# Antibody Fv variants against a DUF2188 domain-containing protein

The target was a DUF2188 domain-containing protein, with this sequence: MTEIHYGVVRVAGRWRLIGQGLNLDSYDSRKAATRAALRLTSFASGLGVPVDLHVQDENGGLRRKRISLGGRA

The starting Fv, numbered sequentially along each chain, was: VH: QVQLVQSGAEVKKPGSSVKVSCKAFGGISDNFVISWVRQAPGQGLEWMGRINPLYGKTNYAQKFQGRVTLIADKSTNTAYMELSSLRSEDTAVYYCAGFDLIGGGDQYLIWGQGTMVTVSS VL: DIQMTQSPSSLSASVGDRVTITCRASQGIDGPLAWYQQKPEKAPKSLIYAAQNLQSGVPSRFSGSGSGTDFTLTISSLQPEDFATYYCQQVYSSRNTFGGGTKVEIK

Predicted starting complex, target first:
């Protein structure tokens, strides 16, 4: 089982969505970046792509973020 | 750029089966997912099902459960949709649509050209 | 299954008009939604994925918004090539569904 891993991380004072196959975007806040990441990963998951999302906390650690899945693909 | 190319038009008798192919070109990833959608003449789009070939998972619309079979062959990058016990109301254009978050460049969600299937008595 | 109610079923508009098309889900779907454009005798073309993300190559006059049960596609200034039928699709549940379509016609 191979998952595509995505991260919301702070780089050079901005929050970025990173991962395989993504166009990297940057955001002014972790909240905005996380919201964008959830929209994309939930769409992919709804189509049956196994994705995992992690969000960087204030100490630099990555925390898994639950992706909302209605019927689960 | 990924491109989906489908097999040619078919004319079928009621009660028979049809198998439509959908071949992907242009460097798809292992996470490429294929959905099948049909459109009867003058009607809207109707989702039939999808397949994730990497995990062997299929999901079918309730209407087609038991009549549709989705198959993927990773060695040839080809997906197939087989619809059995054909009726005249199955006359439609059948589309494959692909999603590839990794290998699709900036075109993540693409469509094949469609395959006309005519079921006539 | 989640029912997608698309409105209006058709509309007439002039070049330069702002056009808004809506989809309403029978339950909350939180954004796994796509928008497609289809011209007669052609395969659908993807416009928007994940409710608001513009597919590459799609003009910026197209935008998507909404959450929960209510979603919109907006064309800020209608162009001659935009006369087509538009469909939404939810991919929230394992059994995806399309809206019934909105035909945009020249006035």
């Amino acid at each position: 089982m191979t998952e595509i891993h995505y991260g919301v991380v702070r780089v050079a004072g901005r929050w970025r969505l990173i991962g395989q196959g993504l166009n990297l975007d940057s955001y002014d806040s972790r909240k905005a970046a996380t919201r964008a990441a959830l929209r994309l990963t939930s769409f992919a998951s709804g189509l049956g792509v196994p994705v995992d999302l992690h969000v960087q906390d204030e100490n630099g650690g990555l925390r898994r973020k639950r992706i909302s899945l209605g019927g689960r693909a | 750029q990924v491109q989906l190319v489908q097999s040619g038009a078919e004319v079928k008798k009621p009660g028979s089966s049809v198998k439509v192919s959908c071949k992907a070109f242009g460097g798809i990833s292992d996470n490429f997912v294929i959905s099948w959608v049909r459109q009867a003449p003058g009607q809207g789009l109707e989702w039939m099902g999808r397949i994730n070939p990497l995990y062997g998972k299929t999901n079918y619309a309730q209407k087609f459960q038991g009549r549709v079979t989705l198959i993927a062959d990773k060695s040839t990058n080809t997906a197939y949709m087989e619809l059995s016990s054909l009726r005249s109301e199955d006359t439609a254009v059948y589309y494959c649509a692909g999603f590839d978050l990794i290998g699709g460049g900036d075109q993540y969600l693409i469509w094949g050209q469609g395959t006309m299937v005519t079921v006539s008595s | 299954d989640i029912q997608m109610t698309q409105s209006p079923s058709s509309l007439s508009a002039s070049v330069g008009d702002r056009v808004t098309i809506t989809c309403r889900a029978s339950q909350g779907i939180d954004g796994p939604l796509a928008w497609y454009q289809q011209k007669p005798e052609k395969a659908p073309k993807s416009l928007i994925y994940a409710a608001q993300n513009l597919q590459s190559g799609v003009p910026s006059r197209f935008s998507g918004s909404g959450s929960g049960t209510d979603f919109t596609l907006t064309i800020s200034s209608l162009q001659p090539e935009d006369f087509a039928t538009y469909y939404c699709q939810q991919v929230y549940s394992s059994r995806n569904t399309f809206g019934g379509g909105t035909k945009v016609e020249i006035k």

All structures and binding effects were predicted by computation rather than measured.

## Variant 1

With heavy-chain Val33 to Thr and Gly104 to Ile, and light-chain Pro32 to Asn, the predicted hold on the target tightened. In CDR-H1, Val33 had only grazed the target, whereas Thr33 hydrogen-bonded to the backbone of target Leu47. Ile104 gave CDR-H3 a new hydrophobic contact with target Leu40. In CDR-L1, Pro32 had rested against target Ser42 and Phe43; Asn32 hydrogen-bonded to that serine and the phenylalanine's backbone. Any of these could have contributed, and all were carried forward.

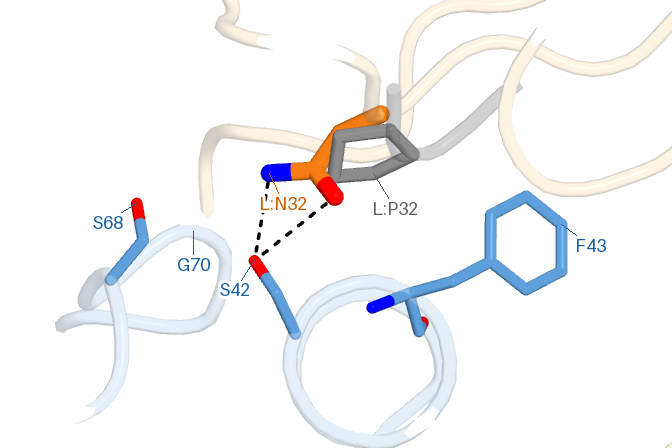
Light-chain Pro32 to Asn near target Ser42 and Phe43, with the old side chain gray, the new one orange and target residues blue. Only one of the repeated predictions is pictured each time, with dashes for its possible hydrogen bonds; the text follows the consensus of the predictions, so the two can differ.

## Variant 2

Heavy-chain Gly103 to Ser left computed binding about level with the best design so far. Neither residue at this CDR-H3 position touched the target consistently, so the added hydroxyl apparently had no partner there. The substitution was not kept.

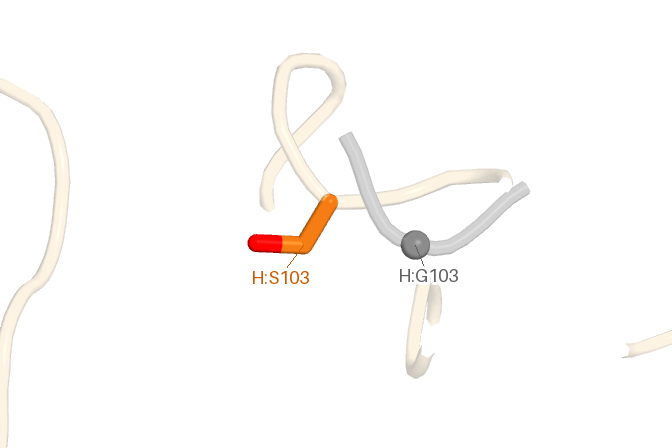
Heavy-chain Gly103 to Ser, with no target residue close enough to be drawn.

## Variant 3

The binder bearing heavy-chain Asp30 to Pro, Gly105 to Ser and Gln107 to Met was predicted to stick better than the best design so far. Unlike Gln107, the nonpolar Met107 lay against helical target Leu40. Ser105 only brushed target Leu24, and position 30 remained out of contact. Heavy-chain Ile104 also reached target Tyr6 and Leu17, suggesting that CDR-H3 had settled more closely against the target. The substitutions were kept together.

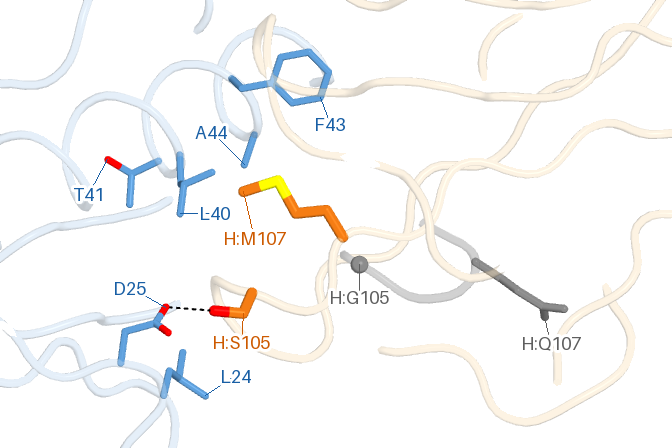
Heavy-chain Gln107 to Met and Gly105 to Ser near target Leu24, Leu40 and Phe43, with the old binder overlaid on the new pose.

## Variant 4

When heavy-chain Gly103 to Ser was made in this background, predicted affinity improved. Gly103 had only skimmed target Tyr6, but Ser103 met target Gly21 and hydrogen-bonded to the backbone of target Leu22. The backbone of heavy-chain Leu101 also gained a hydrogen bond to target Gln20. The substitutions adopted since variant 2 had probably brought this position within reach of the target loop. Ser103 was retained.

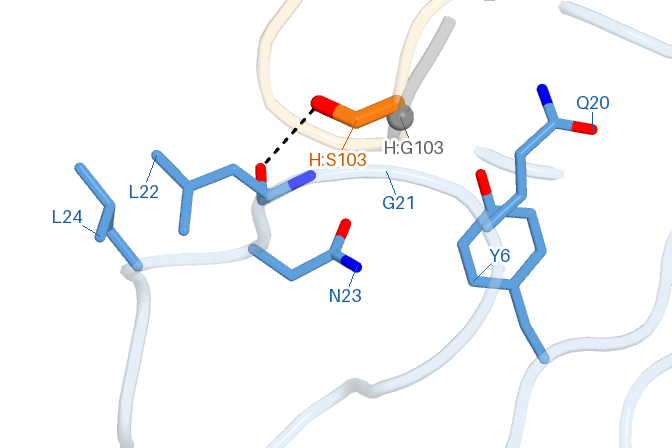
Heavy-chain Gly103 to Ser beside target Gln20, Gly21 and Leu22.

## Variant 5

With heavy-chain Tyr55 to Phe and Leu109 to Phe, and light-chain Tyr49 to Leu, the modelled grip loosened sharply. In CDR-H2, Phe55 still contacted target Met1 and Pro50 but lacked the hydroxyl that had bonded to the backbone of target Thr2. Phe109 leaned on target Leu47, and framework Leu49 maintained contact with target Phe43. Hydrogen bonds from the CDR-H3 backbone to target Gln20 also disappeared. The lost polar contacts may explain the decline, and the variant was discarded.

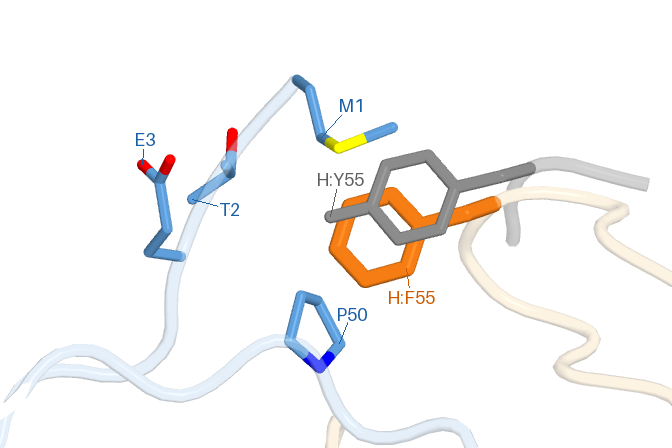
Heavy-chain Tyr55 to Phe near target Met1, Thr2 and Pro50.

## Variant 6

Heavy-chain Asp100 to Glu and Leu101 to Met, with light-chain Asn96 to His, had a positive computed effect on binding. The flexible Met101 exchanged the leucine's contacts with target Ile4 and Val49 for one with Tyr6, while still touching Ala44 and bonding to Gln20. In CDR-L3, His96 hydrogen-bonded to the backbone of target Gly46, which Asn96 had by then only grazed. Position 100 made no stable contact either way. Heavy-chain Ser105 also gained a hydrogen bond to target Asn23. The substitutions were adopted together, their separate effects unresolved.

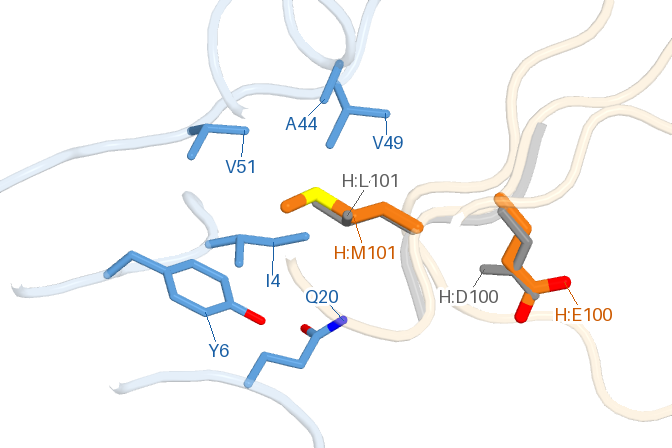
Heavy-chain Leu101 to Met and Asp100 to Glu near target Tyr6, Gln20 and Ala44.

## Variant 7

The binder bearing heavy-chain Ser105 to Leu and light-chain Asn32 to Tyr and Ala34 to Leu was predicted to adhere far less well than the best design so far. It could not be placed reliably on the target, so its contacts were unknown. Ser105 and Asn32 had hydrogen-bonded to target Asn23 and Ser42, respectively, and Ala34 had adjoined target Phe43. Larger side chains may have crowded these sites. None was kept.

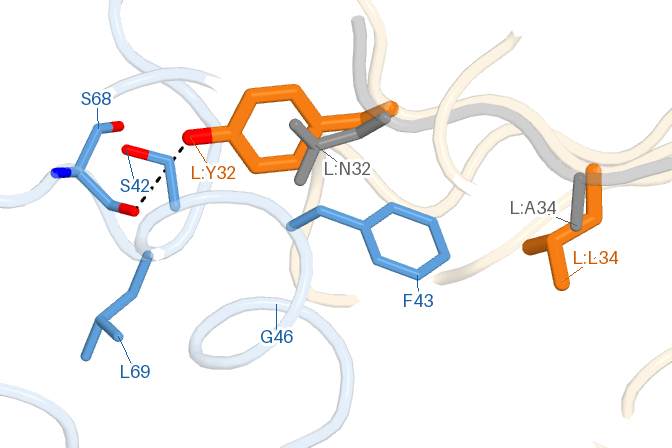
Light-chain Asn32 to Tyr and Ala34 to Leu near target Ser42 and Phe43.

## Variant 8

After heavy-chain Ser35 to Asp and Ile104 to Leu, and light-chain Asn53 to Tyr, predicted affinity fell steeply, and no dependable binding geometry emerged. Ile104 had nestled among target Tyr6, Leu17, Asn23, Ala37, Leu40 and Thr41, where differently branched leucine might fit poorly. Asp35 introduced a charge near hydrophobic target Leu47, and Tyr53 replaced a hydrogen-bond partner of target Arg39. The cause was not isolated, and the variant was rejected.

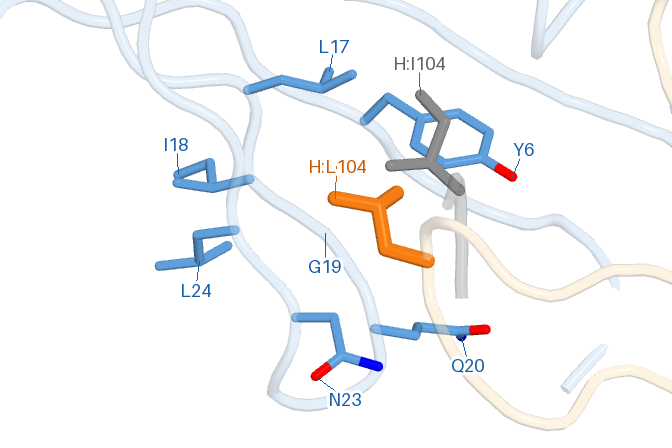
Heavy-chain Ile104 to Leu near target Tyr6, Leu17 and Asn23.

## Variant 9

With heavy-chain Thr33 to Ser, Phe99 to Tyr and Ile104 to Val, the predicted hold weakened greatly, leaving the arrangement of the complex uncertain. Phe99 had occupied a nonpolar patch formed by target Phe43, Ala44, Leu47 and Val49, where a hydroxyl might be costly to bury. Ser33 and Val104 each removed a methyl group, possibly loosening the fit near target Gly48 and Leu40, respectively. These conservative substitutions were all dropped.

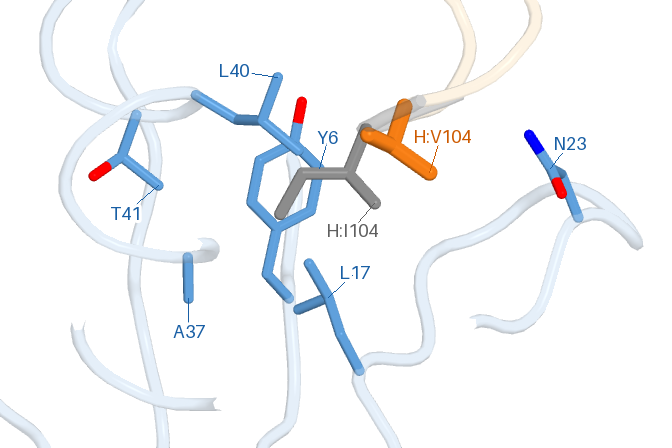
Heavy-chain Ile104 to Val among target Tyr6, Leu17, Ala37 and Leu40.

## Variant 10

Light-chain Ala34 to Leu, tested alone, was negative for computed binding. Leu34 touched target Phe43 as the alanine had, but light-chain Asn32 no longer sat closely against target Ser42. The extra bulk probably displaced CDR-L1 from the helix, which could also have contributed in variant 7. Ala34 was retained.

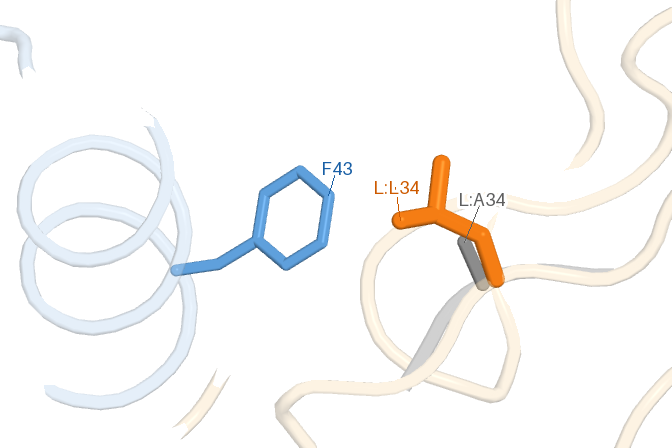
Light-chain Ala34 to Leu beside target Phe43.

## Variant 11

The binder bearing heavy-chain Leu109 to Ile was expected to stick about as well as the best design so far. Leu109 had rested against target Phe43 and Leu47, which Ile109 only brushed. Close packing at this CDR-H3 position therefore seemed to matter little. Leu109 stayed.

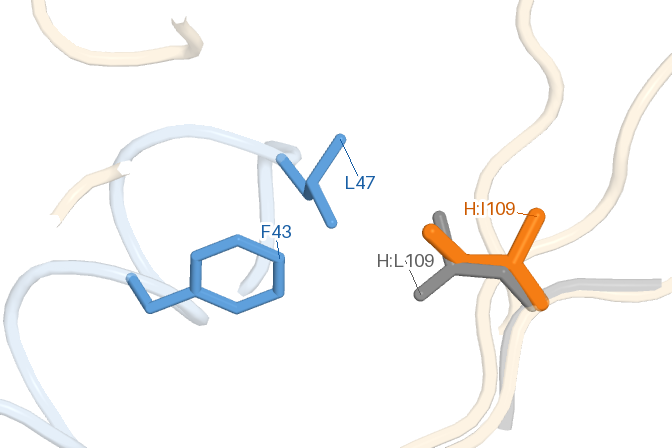
Heavy-chain Leu109 to Ile near target Phe43 and Leu47.

## Variant 12

Following heavy-chain Arg50 to Thr and Tyr55 to Phe, and light-chain Tyr49 to Asp, modelled affinity was greatly diminished. The long Arg50 side chain had lain along target Leu47 and Gly48, while the short Thr50 scarcely reached Leu47. Phe55 again lost the hydrogen bond to target Thr2, and Asp49 put a charge against target Phe43. The CDR-H3 backbone also lost its bonds to target Gln20. Several losses may have combined, and the variant was set aside.

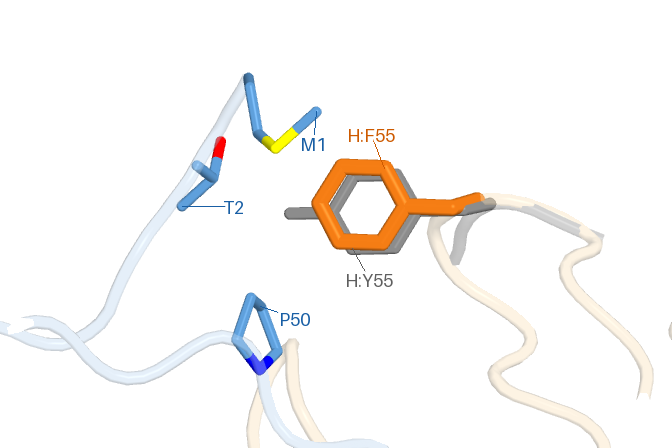
Heavy-chain Tyr55 to Phe beside target Met1, Thr2 and Pro50.

## Variant 13

With heavy-chain Arg50 to Ser and Tyr55 to Gln, and light-chain Tyr49 to Ser, the computed grip slackened markedly. Ser50 and Gln55 made no lasting contact, giving up the packing against target Leu47, Gly48, Met1 and Pro50, although Ser49 still touched target Phe43. The backbones of heavy-chain Ile102 and Ile104 also lost hydrogen bonds to target Gln20 and Tyr6, respectively. Weaker CDR-H2 support may have unsettled CDR-H3. Nothing was carried forward.

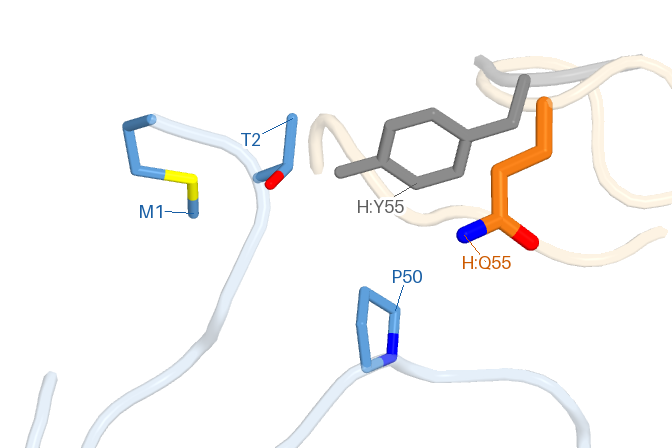
Heavy-chain Tyr55 to Gln near target Met1, Thr2 and Pro50.

## Variant 14

Light-chain His96 to Tyr lowered computed binding relative to the best design so far. Tyr96 preserved the hydrogen bond to the backbone of target Gly46 and added packing against Gly46 and Leu47. However, heavy-chain Phe99 lost target Phe43, and heavy-chain Met101 and Ile102 lost their backbone bonds to target Gln20. The larger ring apparently gained local contact at the expense of CDR-H3. His96 was kept.

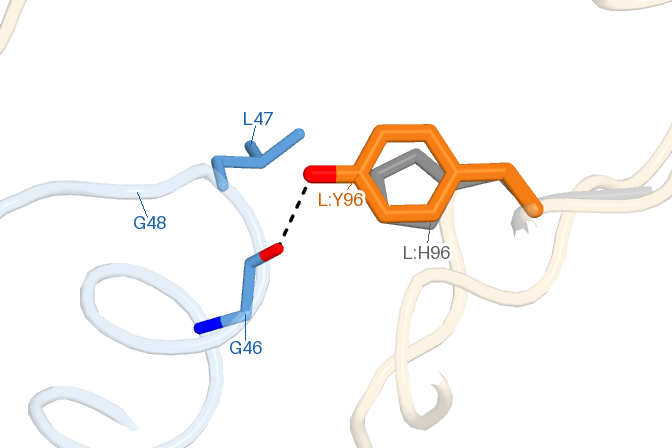
Light-chain His96 to Tyr beside target Gly46, Leu47 and Gly48.

## Variant 15

The binder bearing heavy-chain Tyr55 to Arg and Ser105 to Pro, and light-chain Asn32 to Lys, was predicted to attach far more weakly, with no trustworthy placement on the target. The replaced residues had hydrogen-bonded to target Thr2, Asn23 and Ser42, respectively. Proline lacked the serine's hydroxyl and may have distorted CDR-H3, while long cationic side chains may have suited the other sites poorly. The variant was not adopted.

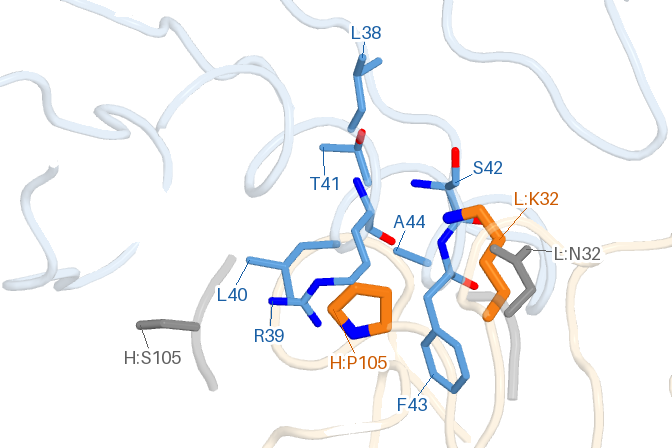
Light-chain Asn32 to Lys and heavy-chain Ser105 to Pro, overlaid on the earlier design's pose near target Arg39, Ser42 and Phe43.

## Final design and target preferences

The best design overall was variant 6, incorporating variants 1, 3 and 4. It had a confidently modelled interface and far better predicted binding than the starting Fv.

Its sequence was: VH: QVQLVQSGAEVKKPGSSVKVSCKAFGGISPNFTISWVRQAPGQGLEWMGRINPLYGKTNYAQKFQGRVTLIADKSTNTAYMELSSLRSEDTAVYYCAGFEMISISDMYLIWGQGTMVTVSS VL: DIQMTQSPSSLSASVGDRVTITCRASQGIDGNLAWYQQKPEKAPKSLIYAAQNLQSGVPSRFSGSGSGTDFTLTISSLQPEDFATYYCQQVYSSRHTFGGGTKVEIK

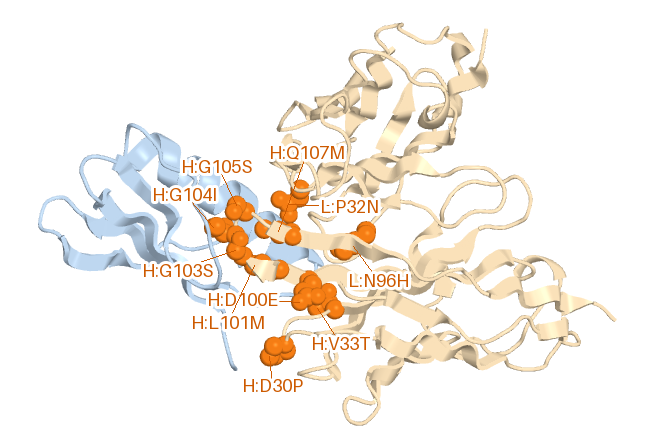
The final complex, with the target pale blue, the binder pale orange and side chains differing from the start as orange spheres.

The predictions favored nonpolar side chains over the target's helix and adjacent strands: heavy-chain Phe99 against target Phe43 and Leu47, Met101 against target Tyr6 and Ala44, Ile104 among target Tyr6, Leu17 and Leu40, and Met107 against target Leu40. Around these, they favored compact hydrogen-bonding residues: heavy-chain Thr33, Ser103 and Ser105 for target Leu47, Leu22 and Asn23, and light-chain Asn32 and His96 for target Ser42 and Gly46. Of these, only Ser103 improved predicted binding as a lone substitution, and only after other changes had been made.

The predictions disfavored extra bulk at light-chain positions 34 and 96, and loss of the CDR-H3 backbone bonds to target Gln20 repeatedly accompanied weaker computed binding. They also supported retaining heavy-chain Arg50, Tyr55 and Ile104 and light-chain Tyr49, although these were replaced only in combinations. Heavy-chain position 109 tolerated either leucine or isoleucine.